# A minibinder at the active site of a prolyl isomerase

An arginine holds its positive charge beside a hydrophobic pocket on this target, a peptidyl-prolyl cis-trans isomerase. A 67-residue helical minibinder is modelled across the site. All structures and outcomes here are computed predictions, and none comes from an experiment.

Target sequence: MLKRVAIVLGGLLISAHALANTMVEMKTNLGNIEIELYNNKAPISAKNFESYVKNNFYNGTIFHRVIPNFMIQGGGFETNMKEKATAAPIKNEASNGLANTRGTLAMARTSNPDSATSQFFINVADNNFLNASRTDAGYAVFGKVIKGMDVVDKIANVPTSTYGMHQNVPKQPVKIISVQIKSINTAK

Starting binder, the first running best: MELTEEEKEKVIAIVKFRIDVGDDPEFKKNPKEYYEKNPAFRKIIEIAKSKLTPEEFEKLKKEIGLE

Predicted starting complex, target first:
Amino acid sequence: MLKRVAIVLGGLLISAHALANTMVEMKTNLGNIEIELYNNKAPISAKNFESYVKNNFYNGTIFHRVIPNFMIQGGGFETNMKEKATAAPIKNEASNGLANTRGTLAMARTSNPDSATSQFFINVADNNFLNASRTDAGYAVFGKVIKGMDVVDKIANVPTSTYGMHQNVPKQPVKIISVQIKSINTAK
Amino acid sequence: MELTEEEKEKVIAIVKFRIDVGDDPEFKKNPKEYYEKNPAFRKIIEIAKSKLTPEEFEKLKKEIGLE
């Protein structure tokens, strides 16, 4: 009497919970910008940005450096050009394979690759010279604009002047009114 | 084939972006040593040299302390 042992290969249900990208709405006095954060490819930088968002750190900060056909930079200064105190700097994630293309967000920093804190920039053109390479630590891309690139372009083209040692400062402040987590989406 | 004023301003802005307009702590400590030790920065400076007039390039170097 031969008993056949049926090996039931139980289907392993792999949950699709691994890829949760945070969706963020940034309200500015020139319009609203919707951003997708790259939580999987830039986890350190995305979590850092989310932490500042959750603490309302960006509320009342400005885009203090805007340059047509290059980028807009903000999230560190108030309208009086006083720099806000930040948490500790983070490691540079620029080797994550994400390129500095039009519409991407990347961490601003000093020449020390591991010096980023709150400041970020939005690329208004393809800026491949900012990407990591064997000889360049690069600038860590951590998200992209999904709506409001017209607002980003408007900000990039406002009249600017010098403010002390700071160059390319909008003559009329471009304020970040608020930044709020809108949703957390599972990537498909 | 000449750069527009906007294109020249972008080249200058890229150089200054890398060194926080001369206030970068490592650059400020010794600009010439930073230049010698940083191939990415040297590449950006060489691009600026090739795209700017000699007068514009010398002005940029003076502004950032590489004179």
């Amino acid at each position: 009497m031969l008993k056949r042992v049926a090996i039931v290969l139980g289907g392993l249900l792999i949950s699709a919970h691994a890829l949760a990208n945070t969706m963020v709405e940034m309200k500015t006095n020139l319009g609203n910008i919707e951003i997708e954060l790259y939580n999987n490819k830039a986890p350190i930088s995305a979590k850092n940005f989310e932490s500042y968002v959750k603490n309302n750190f960006y509320n009342g900060t400005i885009f203090h450096r805007v340059i047509p056909n290059f980028m807009i930079q903000g999230g560190g200064f108030e309208t009086n050009m006083k720099e806000k105190a930040t948490a500790a700097p983070i490691k540079n994630e620029a080797s994550n394979g994400l390129a500095n293309t039009r519409g991407t967000l990347a961490m601003a920093r000093t020449s020390n690759p591991d010096s980023a804190t709150s400041q970020f920039f939005i690329n208004v053109a393809d800026n491949n010279f900012l990407n990591a390479s064997r000889t360049d630590a690069g600038y860590a891309v951590f998200g992209k604009v999904i709506k409001g690139m017209d607002v980003v372009d408007k900000i990039a083209n406002v009249p600017t002047s010098t403010y002390g040692m700071h160059q390319n400062v909008p003559k009329q402040p471009v304020k970040i009114i608020s930044v709020q987590i809108k949703s957390i989406n599972t990537a498909k | 084939m000449e750069l527009t004023e906007e294109e020249k301003e972008k080249v200058i802005a890229i150089v200054k972006f890398r060194i926080d307009v001369g206030d970068d702590p490592e650059f400020k400590k010794n600009p010439k040593e930073y230049y010698e030790k940083n191939p990415a920065f040297r590449k950006i400076i060489e691009i600026a040299k090739s795209k700017l007039t000699p007068e514009e390039f010398e002005k940029l170097k003076k502004e950032i302390g590489l004179e």

## The first helix and the hydrophobic pocket

Would the K10D mutant outcompete the running best for the target?

Prediction: No, it would plausibly lose by a wide margin. Binder Lys10, in the first helix, hydrogen-bonds to the backbone of target Asn69 and rests against Asn69 and Phe70. The mutant has no reliable pose, probably because aspartate is shorter and cannot donate that bond.

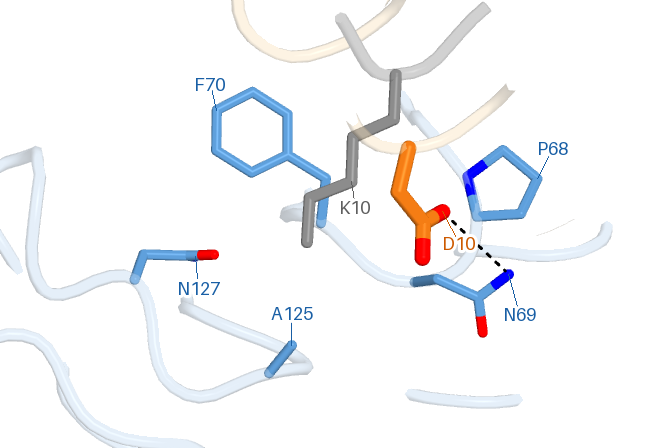
K10D, with the old side chain gray, the new one orange, and target residues including Asn69 and Phe70 blue. Only one of the repeated predictions is pictured each time, with dashes for its possible hydrogen bonds; the text goes by what most predictions agree on, which may be fewer bonds.

Had the binder carried I14Y/A40G, would it hold the target more firmly?

Prediction: No, less firmly. Binder Ile14 lies against target Phe70 and Phe129, while Ala40, in the binder's fourth helix, meets target Asp136. The mutant's placement is uncertain. Tyrosine may crowd the rings, or glycine may loosen its helix.

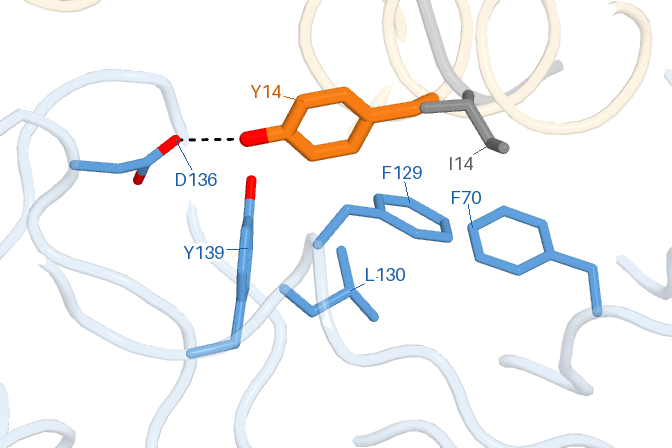
I14Y with target Phe70, Phe129 and Leu130.

Does A13L/F17L help, hurt or make no difference?

Prediction: It hurts. Binder Ala13 touches target Ile67 and Phe70, and binder Phe17 fills the target pocket of Phe70, Met71, Phe121, Leu130 and Tyr139. No dependable pose emerges. Leucine may be too bulky at the first position or a poor substitute for a flat ring at the second.

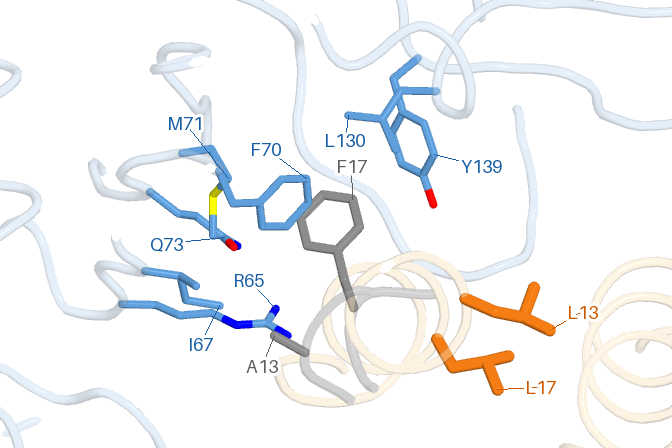
A13L/F17L with target Ile67, Phe70, Met71 and Tyr139.

Is binding enhanced by I14V/D23E/E58K?

Prediction: Yes, enhanced, and this mutant becomes the running best. Binder Val14 keeps isoleucine's contacts with target Phe70 and Phe129. In the binder's loop, Glu23 only grazes target Met165, as aspartate did, and position 58 in the fifth helix makes no lasting contact either way. The contacts do not explain the gain, and no single mutation can take credit.

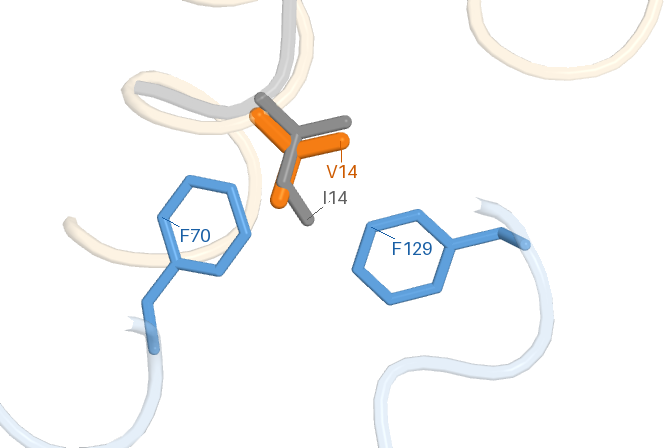
I14V with target Phe70 and Phe129.

Should we expect F17P/R18I/K58E to boost binding?

Prediction: No, expect a steep decline. The binder gives up the Phe17 ring along with Arg18, which forms a salt bridge with target Asp136 and a hydrogen bond with target Tyr139. Proline may also disrupt the first helix, while K58E reverts a position with no steady contact. The mutant cannot be placed reliably.

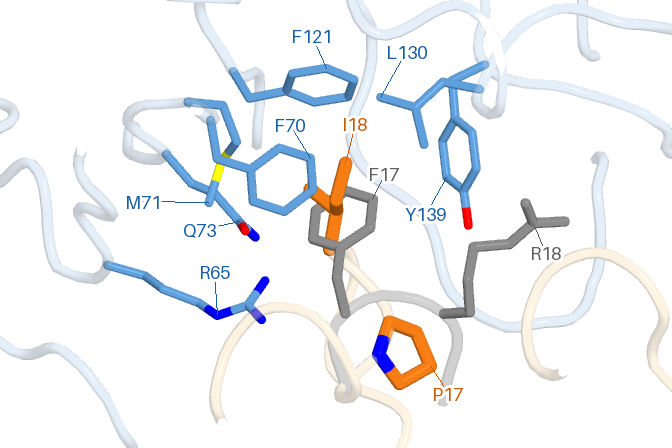
F17P/R18I with target Phe70, Met71, Phe121 and Tyr139.

## The binder's loop and the polar rim

Is binding better after T4S/E23R, or not?

Prediction: Better, yes, and both mutations join the running best. Where Glu23 only brushed target Met165, binder Arg23 lies against Met165 and His166 and forms a salt bridge with target Glu83. Binder position 4 has no lasting contact before or after. The long, positive arginine is the likelier cause, though it is not tested alone.

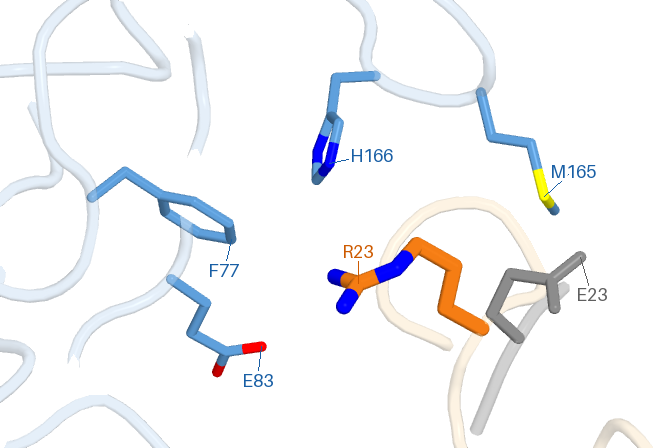
E23R with target Glu83, Met165 and His166.

Would K10Y/R18W outcompete the running best?

Prediction: No, it would plausibly lose heavily. Binder Lys10 and Arg18 hydrogen-bond to the target backbone at Asn69 and Phe129, respectively, and the mutant finds no convincing pose. Rigid aromatics probably cannot reproduce those bonds, and tryptophan offers no charge to target Asp136.

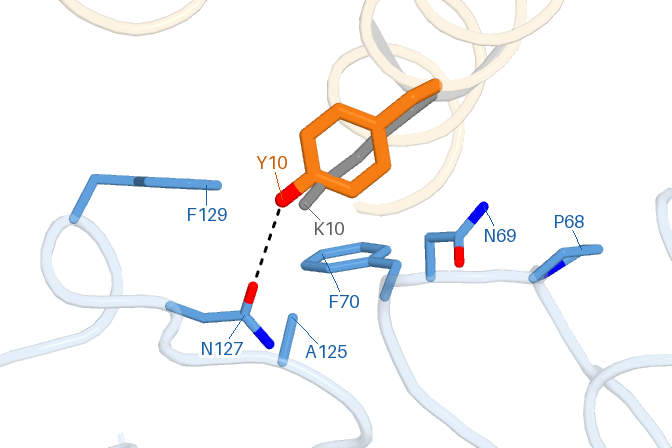
K10Y with target Asn69, Phe70 and Asn127.

With R23V/D24E/A40E, would the binder hold on more firmly?

Prediction: No, far less firmly. Binder Asp24 hydrogen-bonds to both the backbone and side chain of target Ser111, a geometry that the longer glutamate may spoil. Binder Val23 cannot pair with target Glu83, and binder Glu40 may repel target Asp136. With no trustworthy pose, any of these could be responsible.

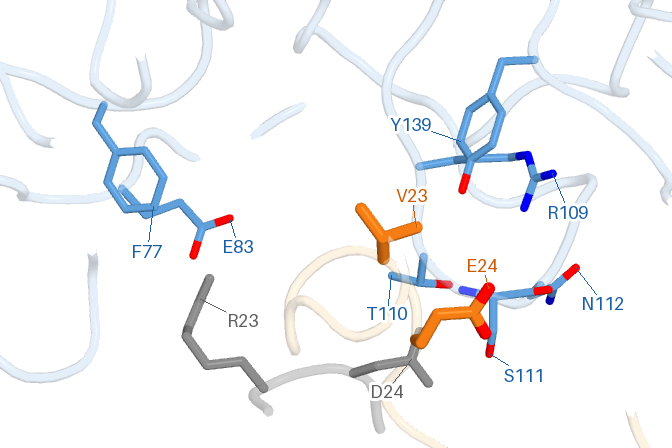
R23V/D24E laid onto the earlier design's pose, with target Glu83, Thr110 and Ser111.

How does R18V/D20W rate: helpful, harmful or neutral?

Prediction: Very harmful. Binder Asp20 pairs with target Arg65, the arginine beside the pocket, as binder Arg18 does with target Asp136. Neither neutral replacement can form a salt bridge, which may be why the mutant has no settled placement.

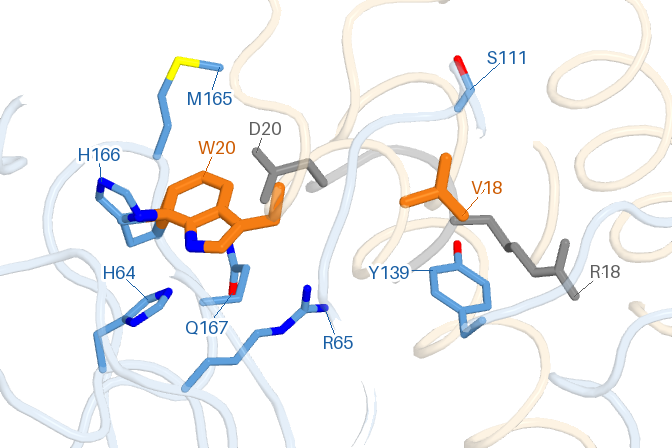
R18V/D20W with target Arg65, Tyr139 and Gln167.

Does A13S/R18K/D24E enhance binding?

Prediction: No, binding is greatly diminished. These mutations look conservative, yet leave no reliable pose. Binder Ser13 would bring a hydroxyl to the target's nonpolar Ile67. Binder Lys18 keeps the charge but lacks arginine's forked hydrogen-bonding head, and binder Glu24 may overreach target Ser111. Their effects cannot be separated.

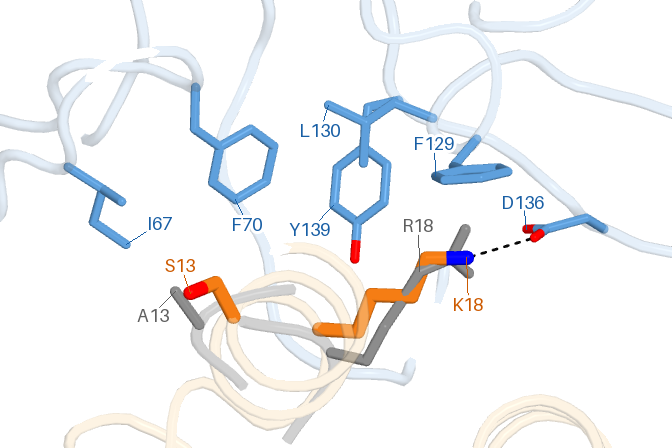
A13S/R18K with target Ile67, Phe129, Asp136 and Tyr139.

## The fourth helix and the pocket's edge

Should we expect a boost from A40S?

Prediction: No, expect a large decline. Binder Ser40 touches target Asp136 just as alanine did. Elsewhere, binder Asp24 gains contact with target Thr110, while binder Lys10 and Arg23 stop nestling against target Asn69 and Met165, respectively. The local contact does not explain the decline, but the distant changes suggest that the binder sits a little differently.

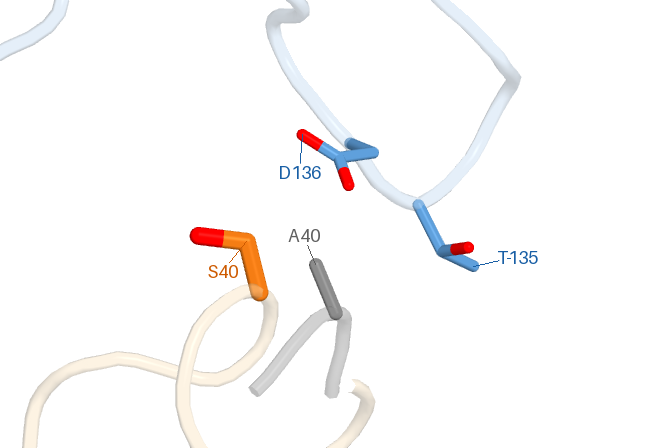
A40S with target Thr135 and Asp136.

Is binding better after F17M/I44M?

Prediction: No, it is much worse. Binder Met17 keeps target Phe121 and Tyr139 and picks up Gln73, but loses Phe70, Met71 and Leu130. Binder Met44 loses isoleucine's contact with target Phe129. The pose shifts, bringing binder Arg18 near the like charge of target Arg109 and costing the first helix contacts with target Ile67 and Asn69. Flexible methionines may seat the binder less precisely.

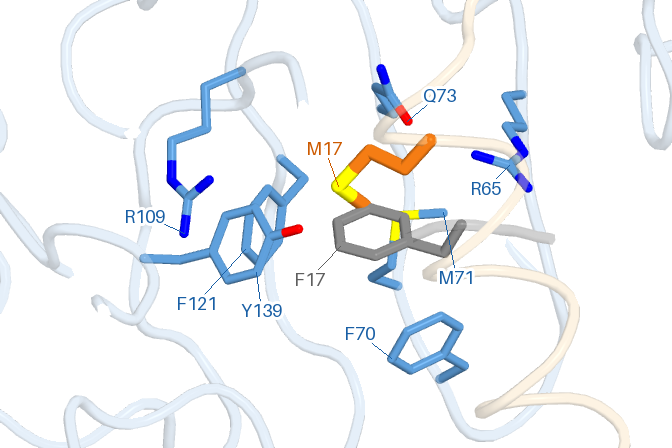
F17M with target Phe70, Gln73, Phe121 and Tyr139.

## The loop and its neighbouring helices

Would V21N outcompete the running best?

Prediction: Yes, plausibly by a wide margin, and it becomes the running best. In the binder's loop, Asn21 lies against target Gln167, as valine did. The gain belongs to this mutation, but the contacts do not explain it. An amide may simply suit this polar neighbour better.

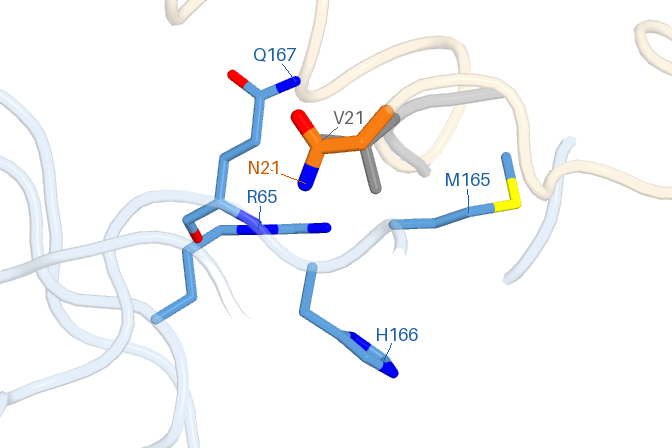
V21N with target Arg65, His166 and Gln167.

Had the binder carried A13I/F17A/K43L, would its grip be firmer?

Prediction: No, far weaker. Binder Ala17 would leave the pocket largely empty, and binder Ile13 may crowd target Ile67. In the binder's fourth helix, leucine cannot keep the hydrogen bond from Lys43 to target Thr135. The mutant's pose is too uncertain to check these ideas.

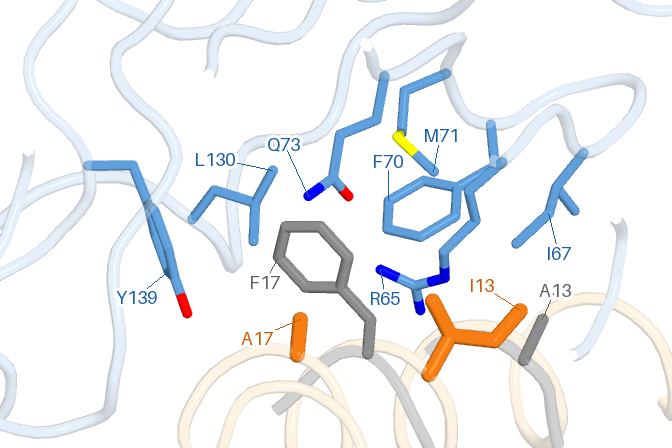
A13I/F17A with target Ile67, Phe70, Met71 and Leu130.

Does K10M/V14Y/D24S help, hurt or change nothing?

Prediction: It hurts badly. Binder Lys10 now hydrogen-bonds to target Asn127 as well as Asn69, which methionine cannot do. Binder Tyr14 may crowd target Phe70 and Phe129, and binder Ser24 may not sustain both bonds to target Ser111. No clear binding mode appears.

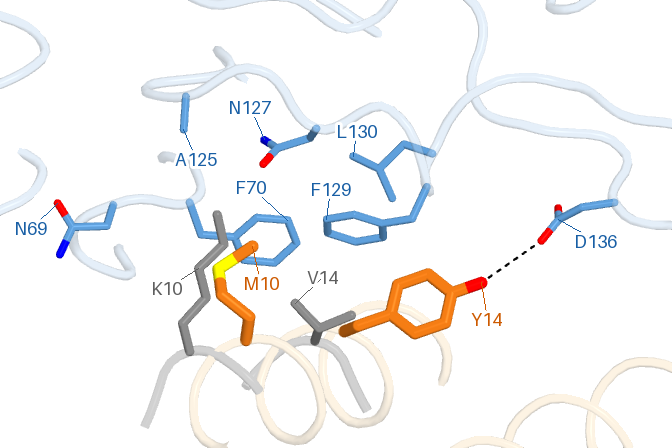
K10M/V14Y with target Asn69, Phe70, Asn127 and Phe129.

Is binding enhanced by R18A/E26D?

Prediction: No, it is sharply diminished. Alanine is too short to replace binder Arg18 against target Phe129, Asp136 and Tyr139, and the mutant lacks a dependable pose. Glu26, in the binder's second helix, only skims target Ser111, so the missing arginine is the likelier, though unproven, cause.

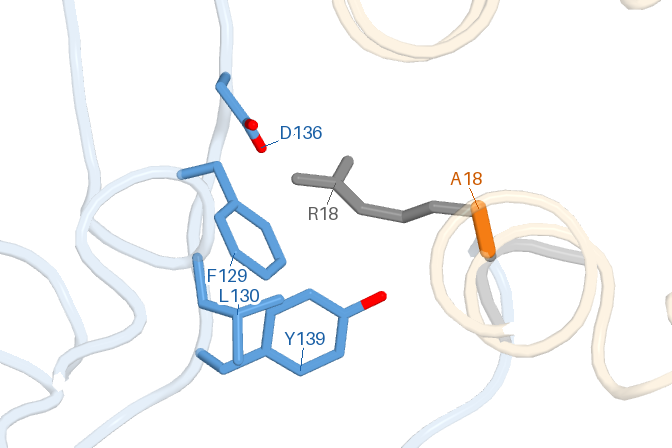
R18A laid onto the earlier design's pose, with target Phe129, Asp136 and Tyr139.

## The whole interface

The best design carries T4S/I14V/V21N/D23R/E58K. It is predicted to bind far better than the start, with a confidently modelled interface.

Final sequence: MELSEEEKEKVIAVVKFRIDNGRDPEFKKNPKEYYEKNPAFRKIIEIAKSKLTPEEFKKLKKEIGLE

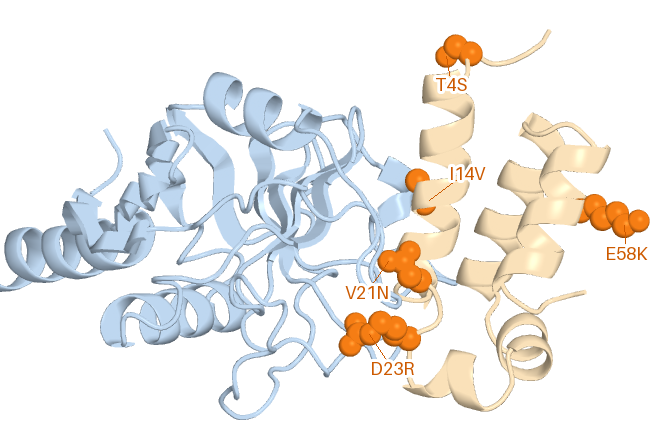
The final complex, with the target pale blue, the binder pale orange and side chains that differ from the start as orange spheres.

The predictions favor an aromatic ring at binder position 17 for the pocket, supported by compact nonpolar residues at 13 and 14 and by Ile44. Around this core they favor polar side chains of suitable reach: binder Lys10 for target Asn69, binder Arg18 for target Asp136 and the Phe129 backbone, binder Asp20 for target Arg65, and binder Asp24 for target Ser111. The binder's loop does well with Asn21 and probably Arg23, which still touches target Met165 and His166 in the final model but no longer pairs with Glu83.

Single mutations argue against aspartate at binder position 10 and against serine in place of Ala40. Combined mutations argue, less directly, against replacing the binder's Phe17, Arg18, Asp20 or Asp24, and against adding bulk at 13 or 14.